An exposed patch of nonpolar side chains poses a problem of both shape and solvation: a binder must shield it from water while accommodating the charged groups around it. The site considered here, on a response regulator receiver domain-containing protein from Sphingomonadaceae, presents such a patch on a helix, with acidic residues at its margins and a loop bearing basic residues alongside.

The target sequence is: MQGRKNSARGKATVLVVEDELFVRMIAVDAIEDAGYATIEAQDADQALILLEVHDEIDLVFTDIKMPGTIDGLGLALRVRERWPGLPLILTSGHLRQEDATVPASVPFLQKPYRAATLLAELARLLD

The binder is a nanobody, with the starting sequence: EVQVVESGGGLVQPGGSLRLSCAASGFSISFSGVYIGWYRQAPGNQHERVAIIGGSGPTEYPDSVKGRFTISRDNAKNTGYLQMNSLKSEDTAVYYCAAAPGDSIILLYWGQGTQVTVSS

Backbone model:
Amino acid sequence: MQGRKNSARGKATVLVVEDELFVRMIAVDAIEDAGYATIEAQDADQALILLEVHDEIDLVFTDIKMPGTIDGLGLALRVRERWPGLPLILTSGHLRQEDATVPASVPFLQKPYRAATLLAELARLLD
Amino acid sequence: EVQVVESGGGLVQPGGSLRLSCAASGFSISFSGVYIGWYRQAPGNQHERVAIIGGSGPTEYPDSVKGRFTISRDNAKNTGYLQMNSLKSEDTAVYYCAAAPGDSIILLYWGQGTQVTVSS
Repeated sequence: MQGRKNSARGKATVLVVEDELFVRMIAVDAIEDAGYATIEAQDADQALILLEVHDEIDLVFTDIKMPGTIDGLGLALRVRERWPGLPLILTSGHLRQEDATVPASVPFLQKPYRAATLLAELARLLD
Repeated sequence: EVQVVESGGGLVQPGGSLRLSCAASGFSISFSGVYIGWYRQAPGNQHERVAIIGGSGPTEYPDSVKGRFTISRDNAKNTGYLQMNSLKSEDTAVYYCAAAPGDSIILLYWGQGTQVTVSS
């Protein structure tokens, strides 16, 4: 019986994009405790650089509101253009009604969220 | 009800040491699953993250305190600590403890702050 390509690579790798270190650490710890690997970025510009050099990234988890030249929604659009098929999860603490441009097909976690909710989305998207 | 209380601030000479305590209680989960962070704010300045400790241990310290400050915890006492050595006048600030349960990302509870003054 042949294994799936992803299972032969070992554990999946999540790129965590979050400018607030305290929030990023808690998310990273939860993701790693669930058996995933992580790569961290503090803004969208750093995330794009990491995506260019790390082909093992299997999912991008990003905050929408971050400082920098583009925000997390801009990052999501760039990822869908340059790495088609790479799953994304967005998170935000702001009301979503004003974000009518958020793609309906992209999973979204309203802050605050439980670690279990994030982990369920990761399992759904990566398995 | 969650409570976060800092203590241990005070006046100290340059080169001296202080240990801050953060008593964090009232969480529905074990304290070992609670994240503790220290932030500081000097008059006229923005808040600066100083140290954070969670399940994976301490995070990387900012260059302004690296090698001089150490975060630790005593889970039996529901208490986090910030050991501050080789203190400088630029360390003068109100120090705030933040606590977060690890099962609810971004829900931060803050103390009221403790003053640290480094002066001769």

Residues are numbered sequentially along each chain, not by an antibody convention. Every structure and outcome below reflects a computed view of the interface rather than a laboratory measurement.

In the starting design, Tyr35 of CDR1, Ile52 of CDR2 and the framework residues Tyr39 and Arg49 meet the target helix around Leu21, Phe22 and Met25. CDR3 reaches the neighbouring segment, where its Asp103 and Ile105 form backbone hydrogen bonds with target Ala115 and Tyr113, respectively. Each variant is made from, and compared with, the best design so far, called the incumbent.

The first variant has lysine in place of Pro58, a CDR2 residue with no persistent target contact. The change is predicted to enhance affinity and is carried forward. Lys58 only grazes target Met25, Val28 and Asp29, but the binder's Glu60 now rests against Leu21 and Met25, while its Thr59 and Ala98 lose their packing. The benefit may come from a longer side chain together with a resettling of the loop.

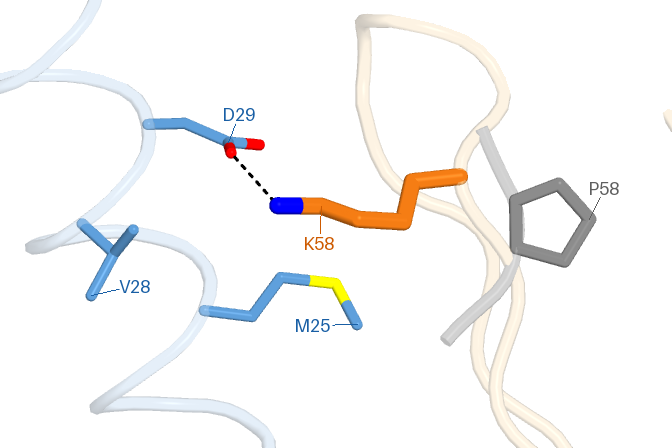
Lysine in place of Pro58 near target Met25, Val28 and Asp29, with the old side chain gray, the new one orange and target residues blue. Here and below, any dashes link polar atoms that lie close in one sampled model; the text counts only contacts that most of the models share.

Threonine is tried in place of Ile105, which lies against target Ile26, Ala27, Tyr113 and Ala115 in addition to making its backbone hydrogen bond. Introducing it is expected to lower binding sharply, and no reliable pose emerges. Threonine retains the branching of isoleucine but is shorter and polar, which probably suits this nonpolar recess poorly.

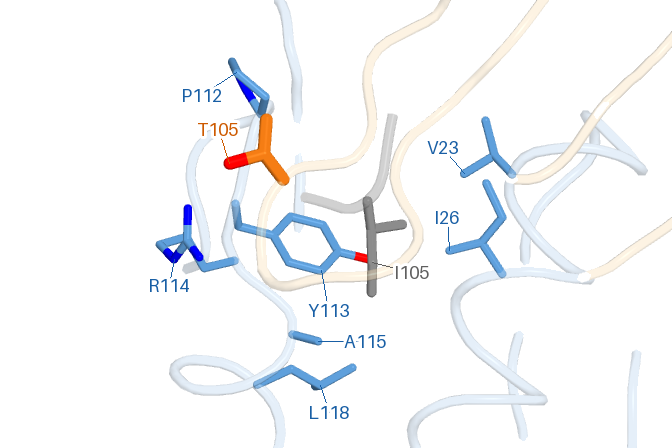
Threonine in place of Ile105, overlaid on the earlier pose, with target Ile26, Tyr113 and Ala115.

Another variant has phenylalanine in place of Ile52, which contacts target Leu21, Phe22 and Met25. The predicted effect is much weaker binding, with the nanobody's position left uncertain. Since both side chains are hydrophobic, the size and flat shape of the ring are the likelier difficulty.

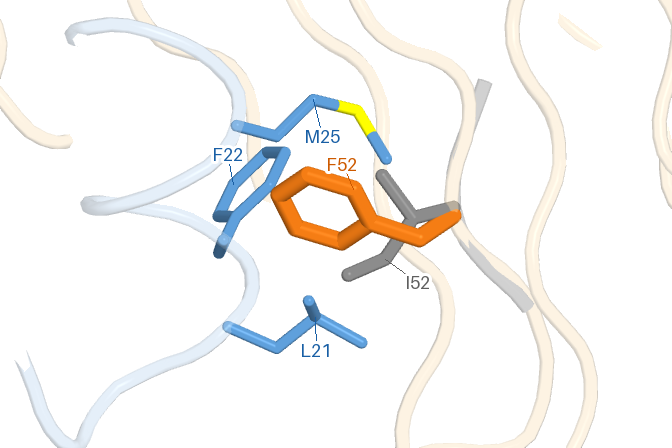
Phenylalanine in place of Ile52, overlaid on the earlier pose, with target Leu21, Phe22 and Met25.

Asparagine in place of Lys58 alters the residue that brushes target Met25, Val28 and Asp29. In the modelled complex, this variant binds less favorably than the incumbent and has no well-defined placement. A short amide may lack the reach and nonpolar surface that lysine offers toward Met25.

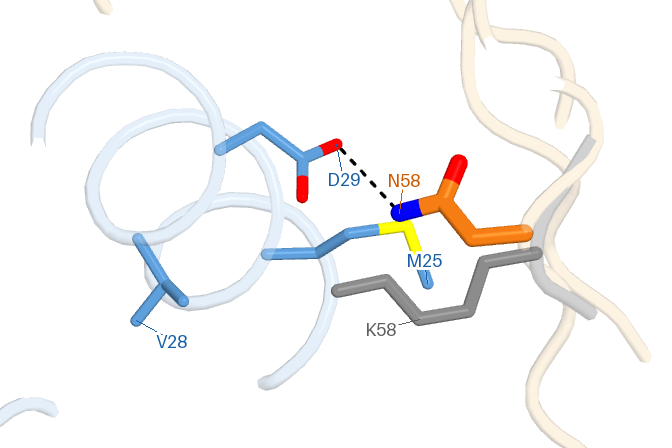
Asparagine in place of Lys58, with target Met25, Val28 and Asp29.

Arginine is next put in place of Tyr35, which covers target Phe22, Met25, Ile26 and Asp29 and forms a hydrogen bond with the last. The binder's computed hold loosens greatly, and its new contacts cannot be assigned. Although arginine could in principle pair with Asp29, it presumably cannot replace an aromatic ring spread across the helix.

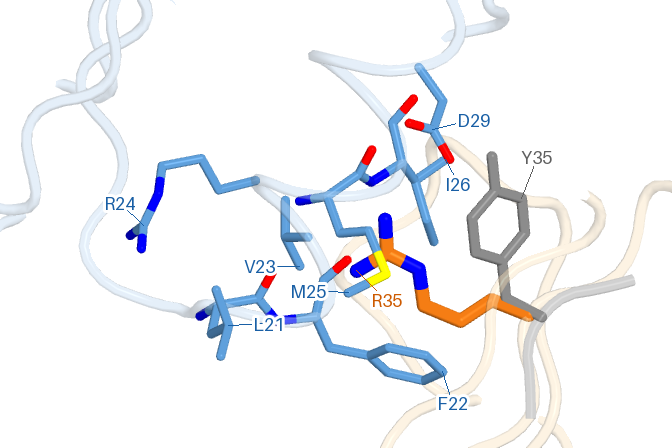
Arginine in place of Tyr35, overlaid on the earlier pose, with target Phe22, Met25, Ile26 and Asp29.

Tyrosine in place of Ile105 returns to the residue lodged among target Ile26, Ala27, Tyr113 and Ala115. This is predicted to be a strongly affinity-reducing change, and it yields no dependable complex. Taken with the threonine result, it suggests that the recess needs an aliphatic group of about the size of isoleucine.

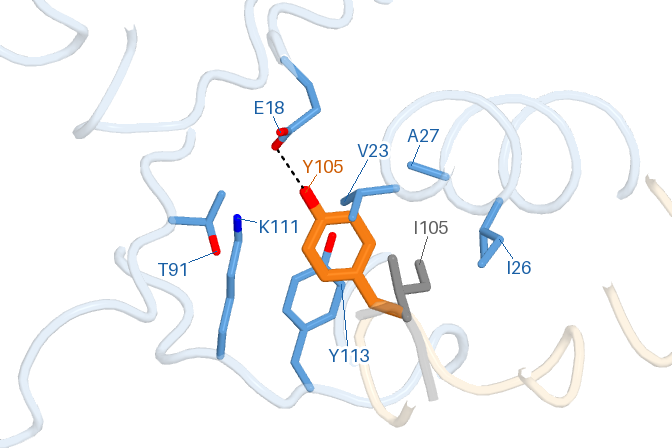
Tyrosine in place of Ile105, with target Val23, Ile26, Ala27 and Tyr113.

At the base of CDR3, tryptophan is tried in place of Ala98, which lightly touches target Phe22. Introducing it is expected to lower binding substantially, and the bound arrangement is unresolved. Alanine's slight contact need not mean that there is room to spare, and an indole probably crowds the space that Phe22 occupies.

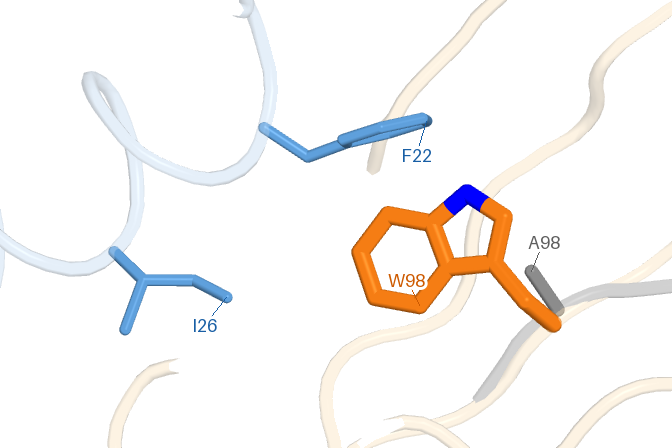
Tryptophan in place of Ala98, with target Phe22 and Ile26.

Leucine in place of Ala100 enlarges a CDR3 residue that sits directly against target Phe22. The likely effect, as computed, is far weaker binding, with no trustworthy geometry to inspect. A methyl group may be all that fits between the binder's backbone and the target's ring.

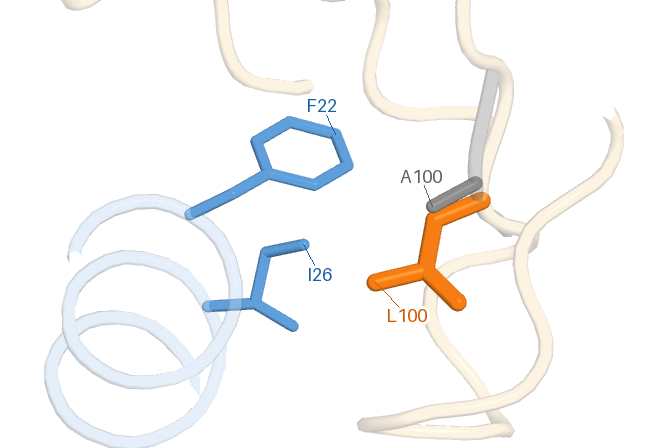
Leucine in place of Ala100, with target Phe22 and Ile26.

In CDR1, asparagine is put in place of Gly37, which is in marginal contact with target Phe22. In simulation, the variant binds far less favorably than the incumbent and cannot be placed with confidence. Gly37, Ala98 and Ala100 thus appear to form a hollow for Phe22, one that exists because they are small.

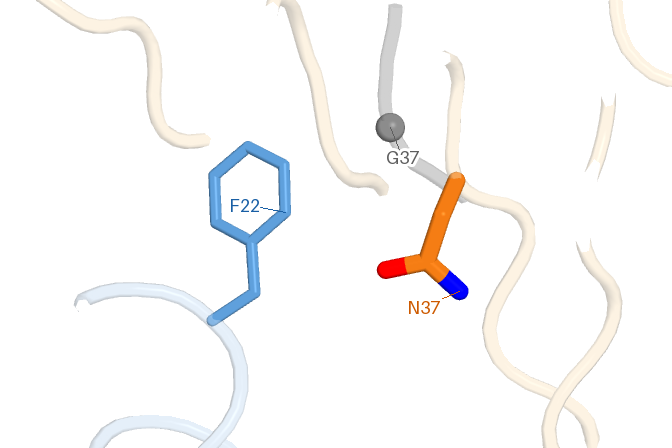
Asparagine in place of Gly37, with target Phe22.

The next variant has isoleucine in place of Ser104, a CDR3 residue that skims target Tyr113 and Arg114. The predicted hold tightens markedly, and this design becomes the incumbent. Ile104 makes light contact with target Ile26 and with Pro112 through Ala115, while the binder's Ile106 leaves target Lys111 for Phe22 and Ile26. A beta-branched residue may favor an extended backbone between the hydrogen-bonded Asp103 and Ile105, besides adding nonpolar cover.

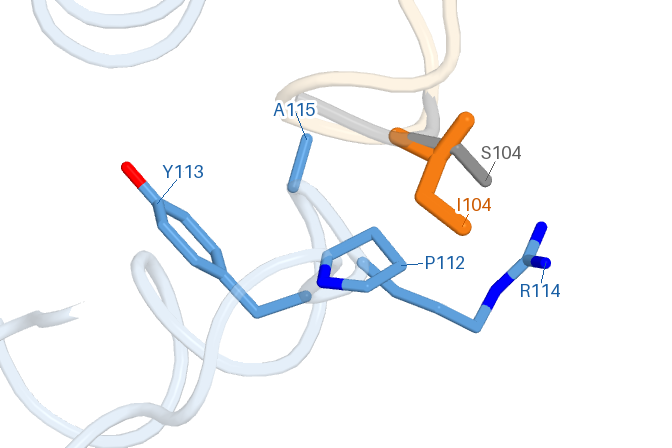
Isoleucine in place of Ser104, with target Pro112, Tyr113, Arg114 and Ala115.

Glycine in place of Leu107 removes a CDR3 side chain that has no lasting contact with the target. The change is computed to reduce affinity. Gly107 also stays clear of the target, but the binder's Ile106 loses its packing against Phe22 and Val23, while its Ala98 closes on Phe22. Leucine may therefore act indirectly, by supporting the shape of the loop.

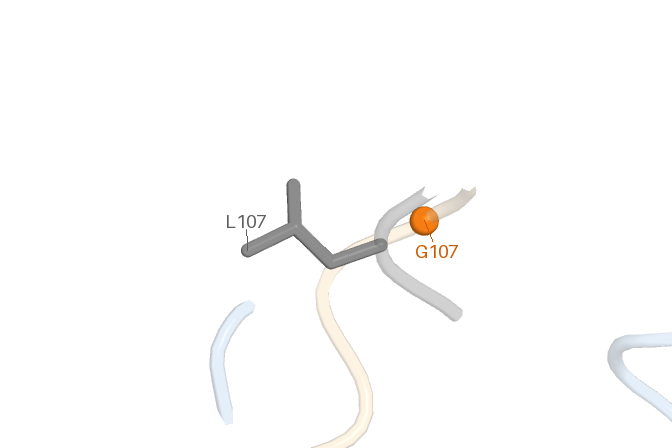
Glycine in place of Leu107, with the old binder overlaid on the new pose and no target residue near enough to draw.

Glycine is then tried in place of the adjacent Ile106, which in the incumbent lies against target Phe22, Val23 and Ile26. Introducing it is predicted to raise binding, and the change is kept. Gly106 only brushes target Val23 and Pro112, so the contacts do not explain the gain. Less bulk or a freer backbone may let the neighbouring residues seat more comfortably.

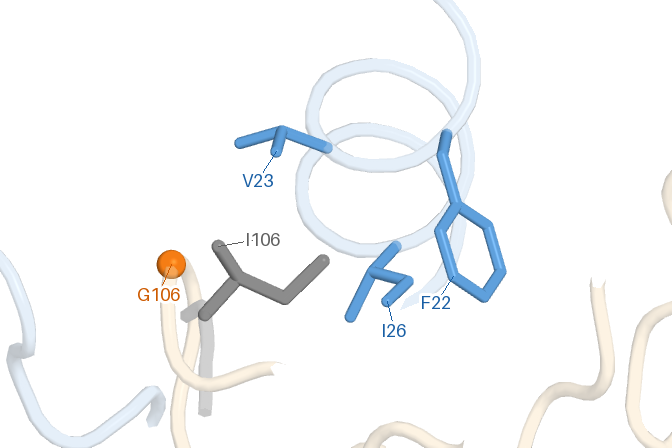
Glycine in place of Ile106, with target Phe22, Val23 and Ile26.

Methionine in place of Gly106 restores a side chain where glycine grazes target Val23 and Pro112. The expected effect is weaker binding. Met106 settles against target Val23 and Lys111, and the binder's Arg49 gains a salt bridge to target Glu20. These additions apparently fail to repay the cost of a side chain at this point in the loop.

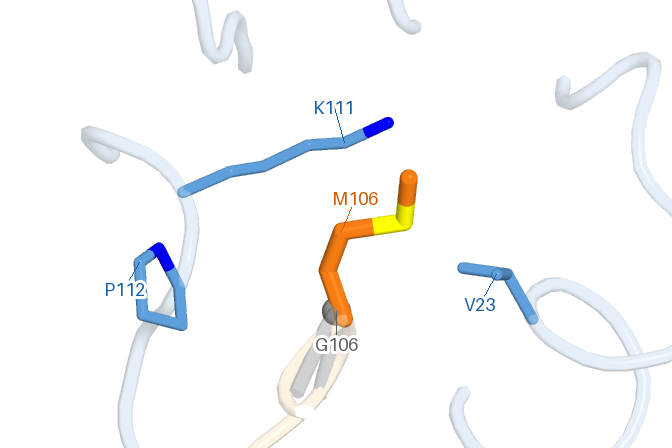
Methionine in place of Gly106, with target Val23, Lys111 and Pro112.

Back in CDR2, tyrosine is put in place of Lys58, which now has only a glancing contact with target Met25. The modelled variant binds about as favorably as the incumbent, so lysine stays. Tyr58 rests on Met25, and the binder's Tyr39 gains packing against target Glu20. That tyrosine matches lysine, where proline and asparagine fall short, suggests that reach matters more here than positive charge.

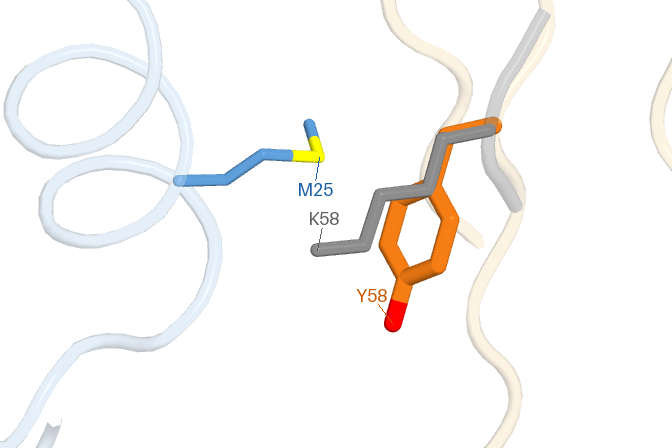
Tyrosine in place of Lys58, with target Met25.

Histidine in place of Glu60 changes a CDR2 residue that lies against target Leu21 and Met25. The computed hold is essentially unchanged, and the incumbent stands. His60 keeps the packing against Leu21 alone, while the binder's Arg49 forms a salt bridge with target Glu20. A negative charge at position 60 seems dispensable.

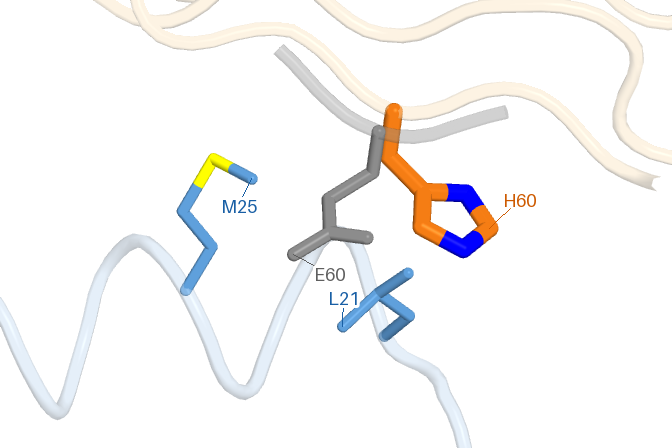
Histidine in place of Glu60, with target Leu21 and Met25.

Arginine is tried in place of Gly106, again beside target Val23 and Pro112. This is predicted to be an affinity-reducing change. Arg106 contacts target Val23 and Lys111, bringing its positive charge close to that of the lysine. Repulsion may contribute, but uncharged isoleucine and methionine also trail glycine, so bulk or backbone restriction is the more general explanation.

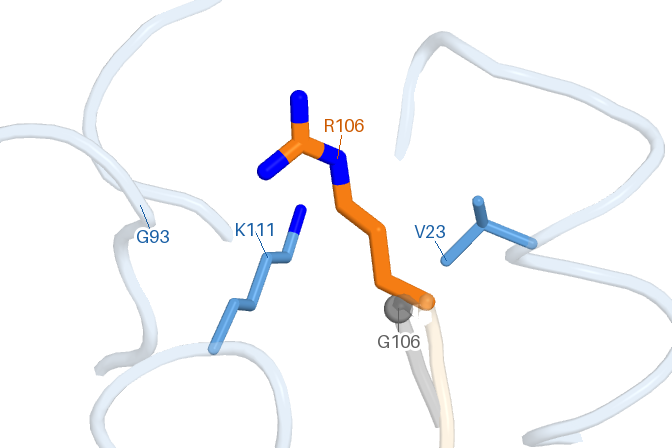
Arginine in place of Gly106, with target Val23, Gly93 and Lys111.

Aspartate in place of Glu60 shortens the acidic side chain that meets target Leu21 and Met25. Introducing it is expected to leave binding about intact, and it is not adopted. Like histidine, Asp60 retains Leu21 and gives up Met25, which implies that the latter contact contributes little from this position.

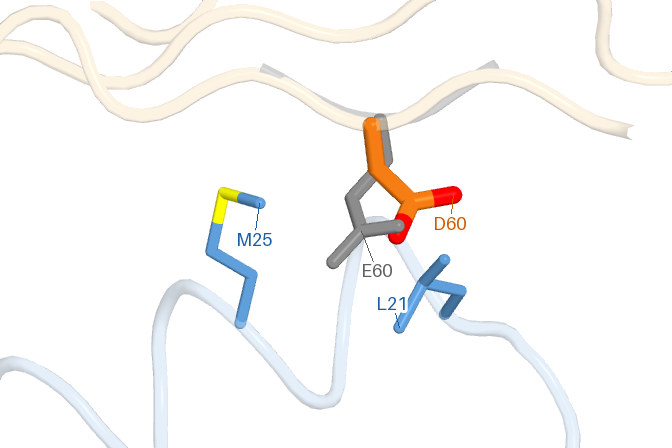
Aspartate in place of Glu60, with target Leu21 and Met25.

Glutamine is put in place of Leu108, a CDR3 residue that leans on target Phe22. Predicted binding is neither appreciably stronger nor weaker, and leucine is retained. Gln108 still meets Phe22, although the binder's Tyr39 loses both its hydrogen bond to target Glu20 and its packing against Phe22. The methylene groups of glutamine may supply enough nonpolar surface here.

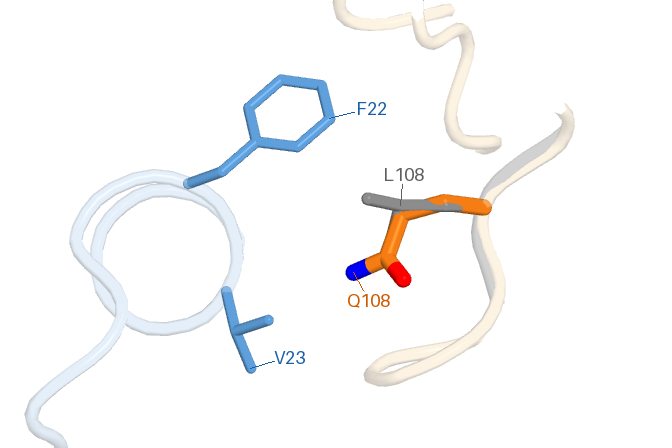
Glutamine in place of Leu108, with target Phe22 and Val23.

The best design of the series has lysine in place of Pro58, isoleucine in place of Ser104 and glycine in place of Ile106. It is predicted to bind far better than the starting design, and its interface is modelled with confidence.

Its sequence is: EVQVVESGGGLVQPGGSLRLSCAASGFSISFSGVYIGWYRQAPGNQHERVAIIGGSGKTEYPDSVKGRFTISRDNAKNTGYLQMNSLKSEDTAVYYCAAAPGDIIGLLYWGQGTQVTVSS

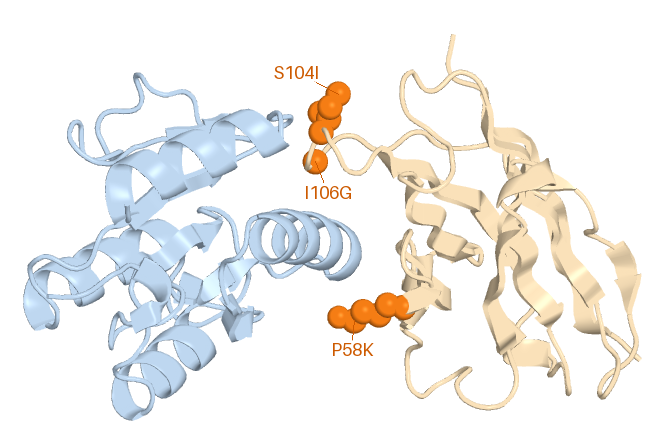
The whole final complex, with the target pale blue, the binder pale orange and the side chains that differ from the start as orange spheres.

The predictions favor a binder that encloses target Phe22 without crowding it. Binder Tyr35 supplies an aromatic face and a hydrogen bond to target Asp29, Ile52 supplies a compact aliphatic surface, and Gly37, Ala98 and Ala100 stay small. In CDR3, they favor Ile105 in the recess between target Ile26 and Tyr113, with backbone hydrogen bonds to Tyr113 and Ala115. That anchor is best accompanied by a branched nonpolar residue at binder position 104, glycine at 106 and leucine rather than glycine at 107.

The binder's periphery appears more permissive, accepting lysine or tyrosine at 58, glutamate, aspartate or histidine at 60, and leucine or glutamine at 108. The predictions weigh against enlarging the small residues around Phe22, trading the ring at 35 for a charge, placing an aromatic ring at 52 or 105, and making 105 small and polar. They also disfavor a large side chain at 106, even when it adds contacts with the target.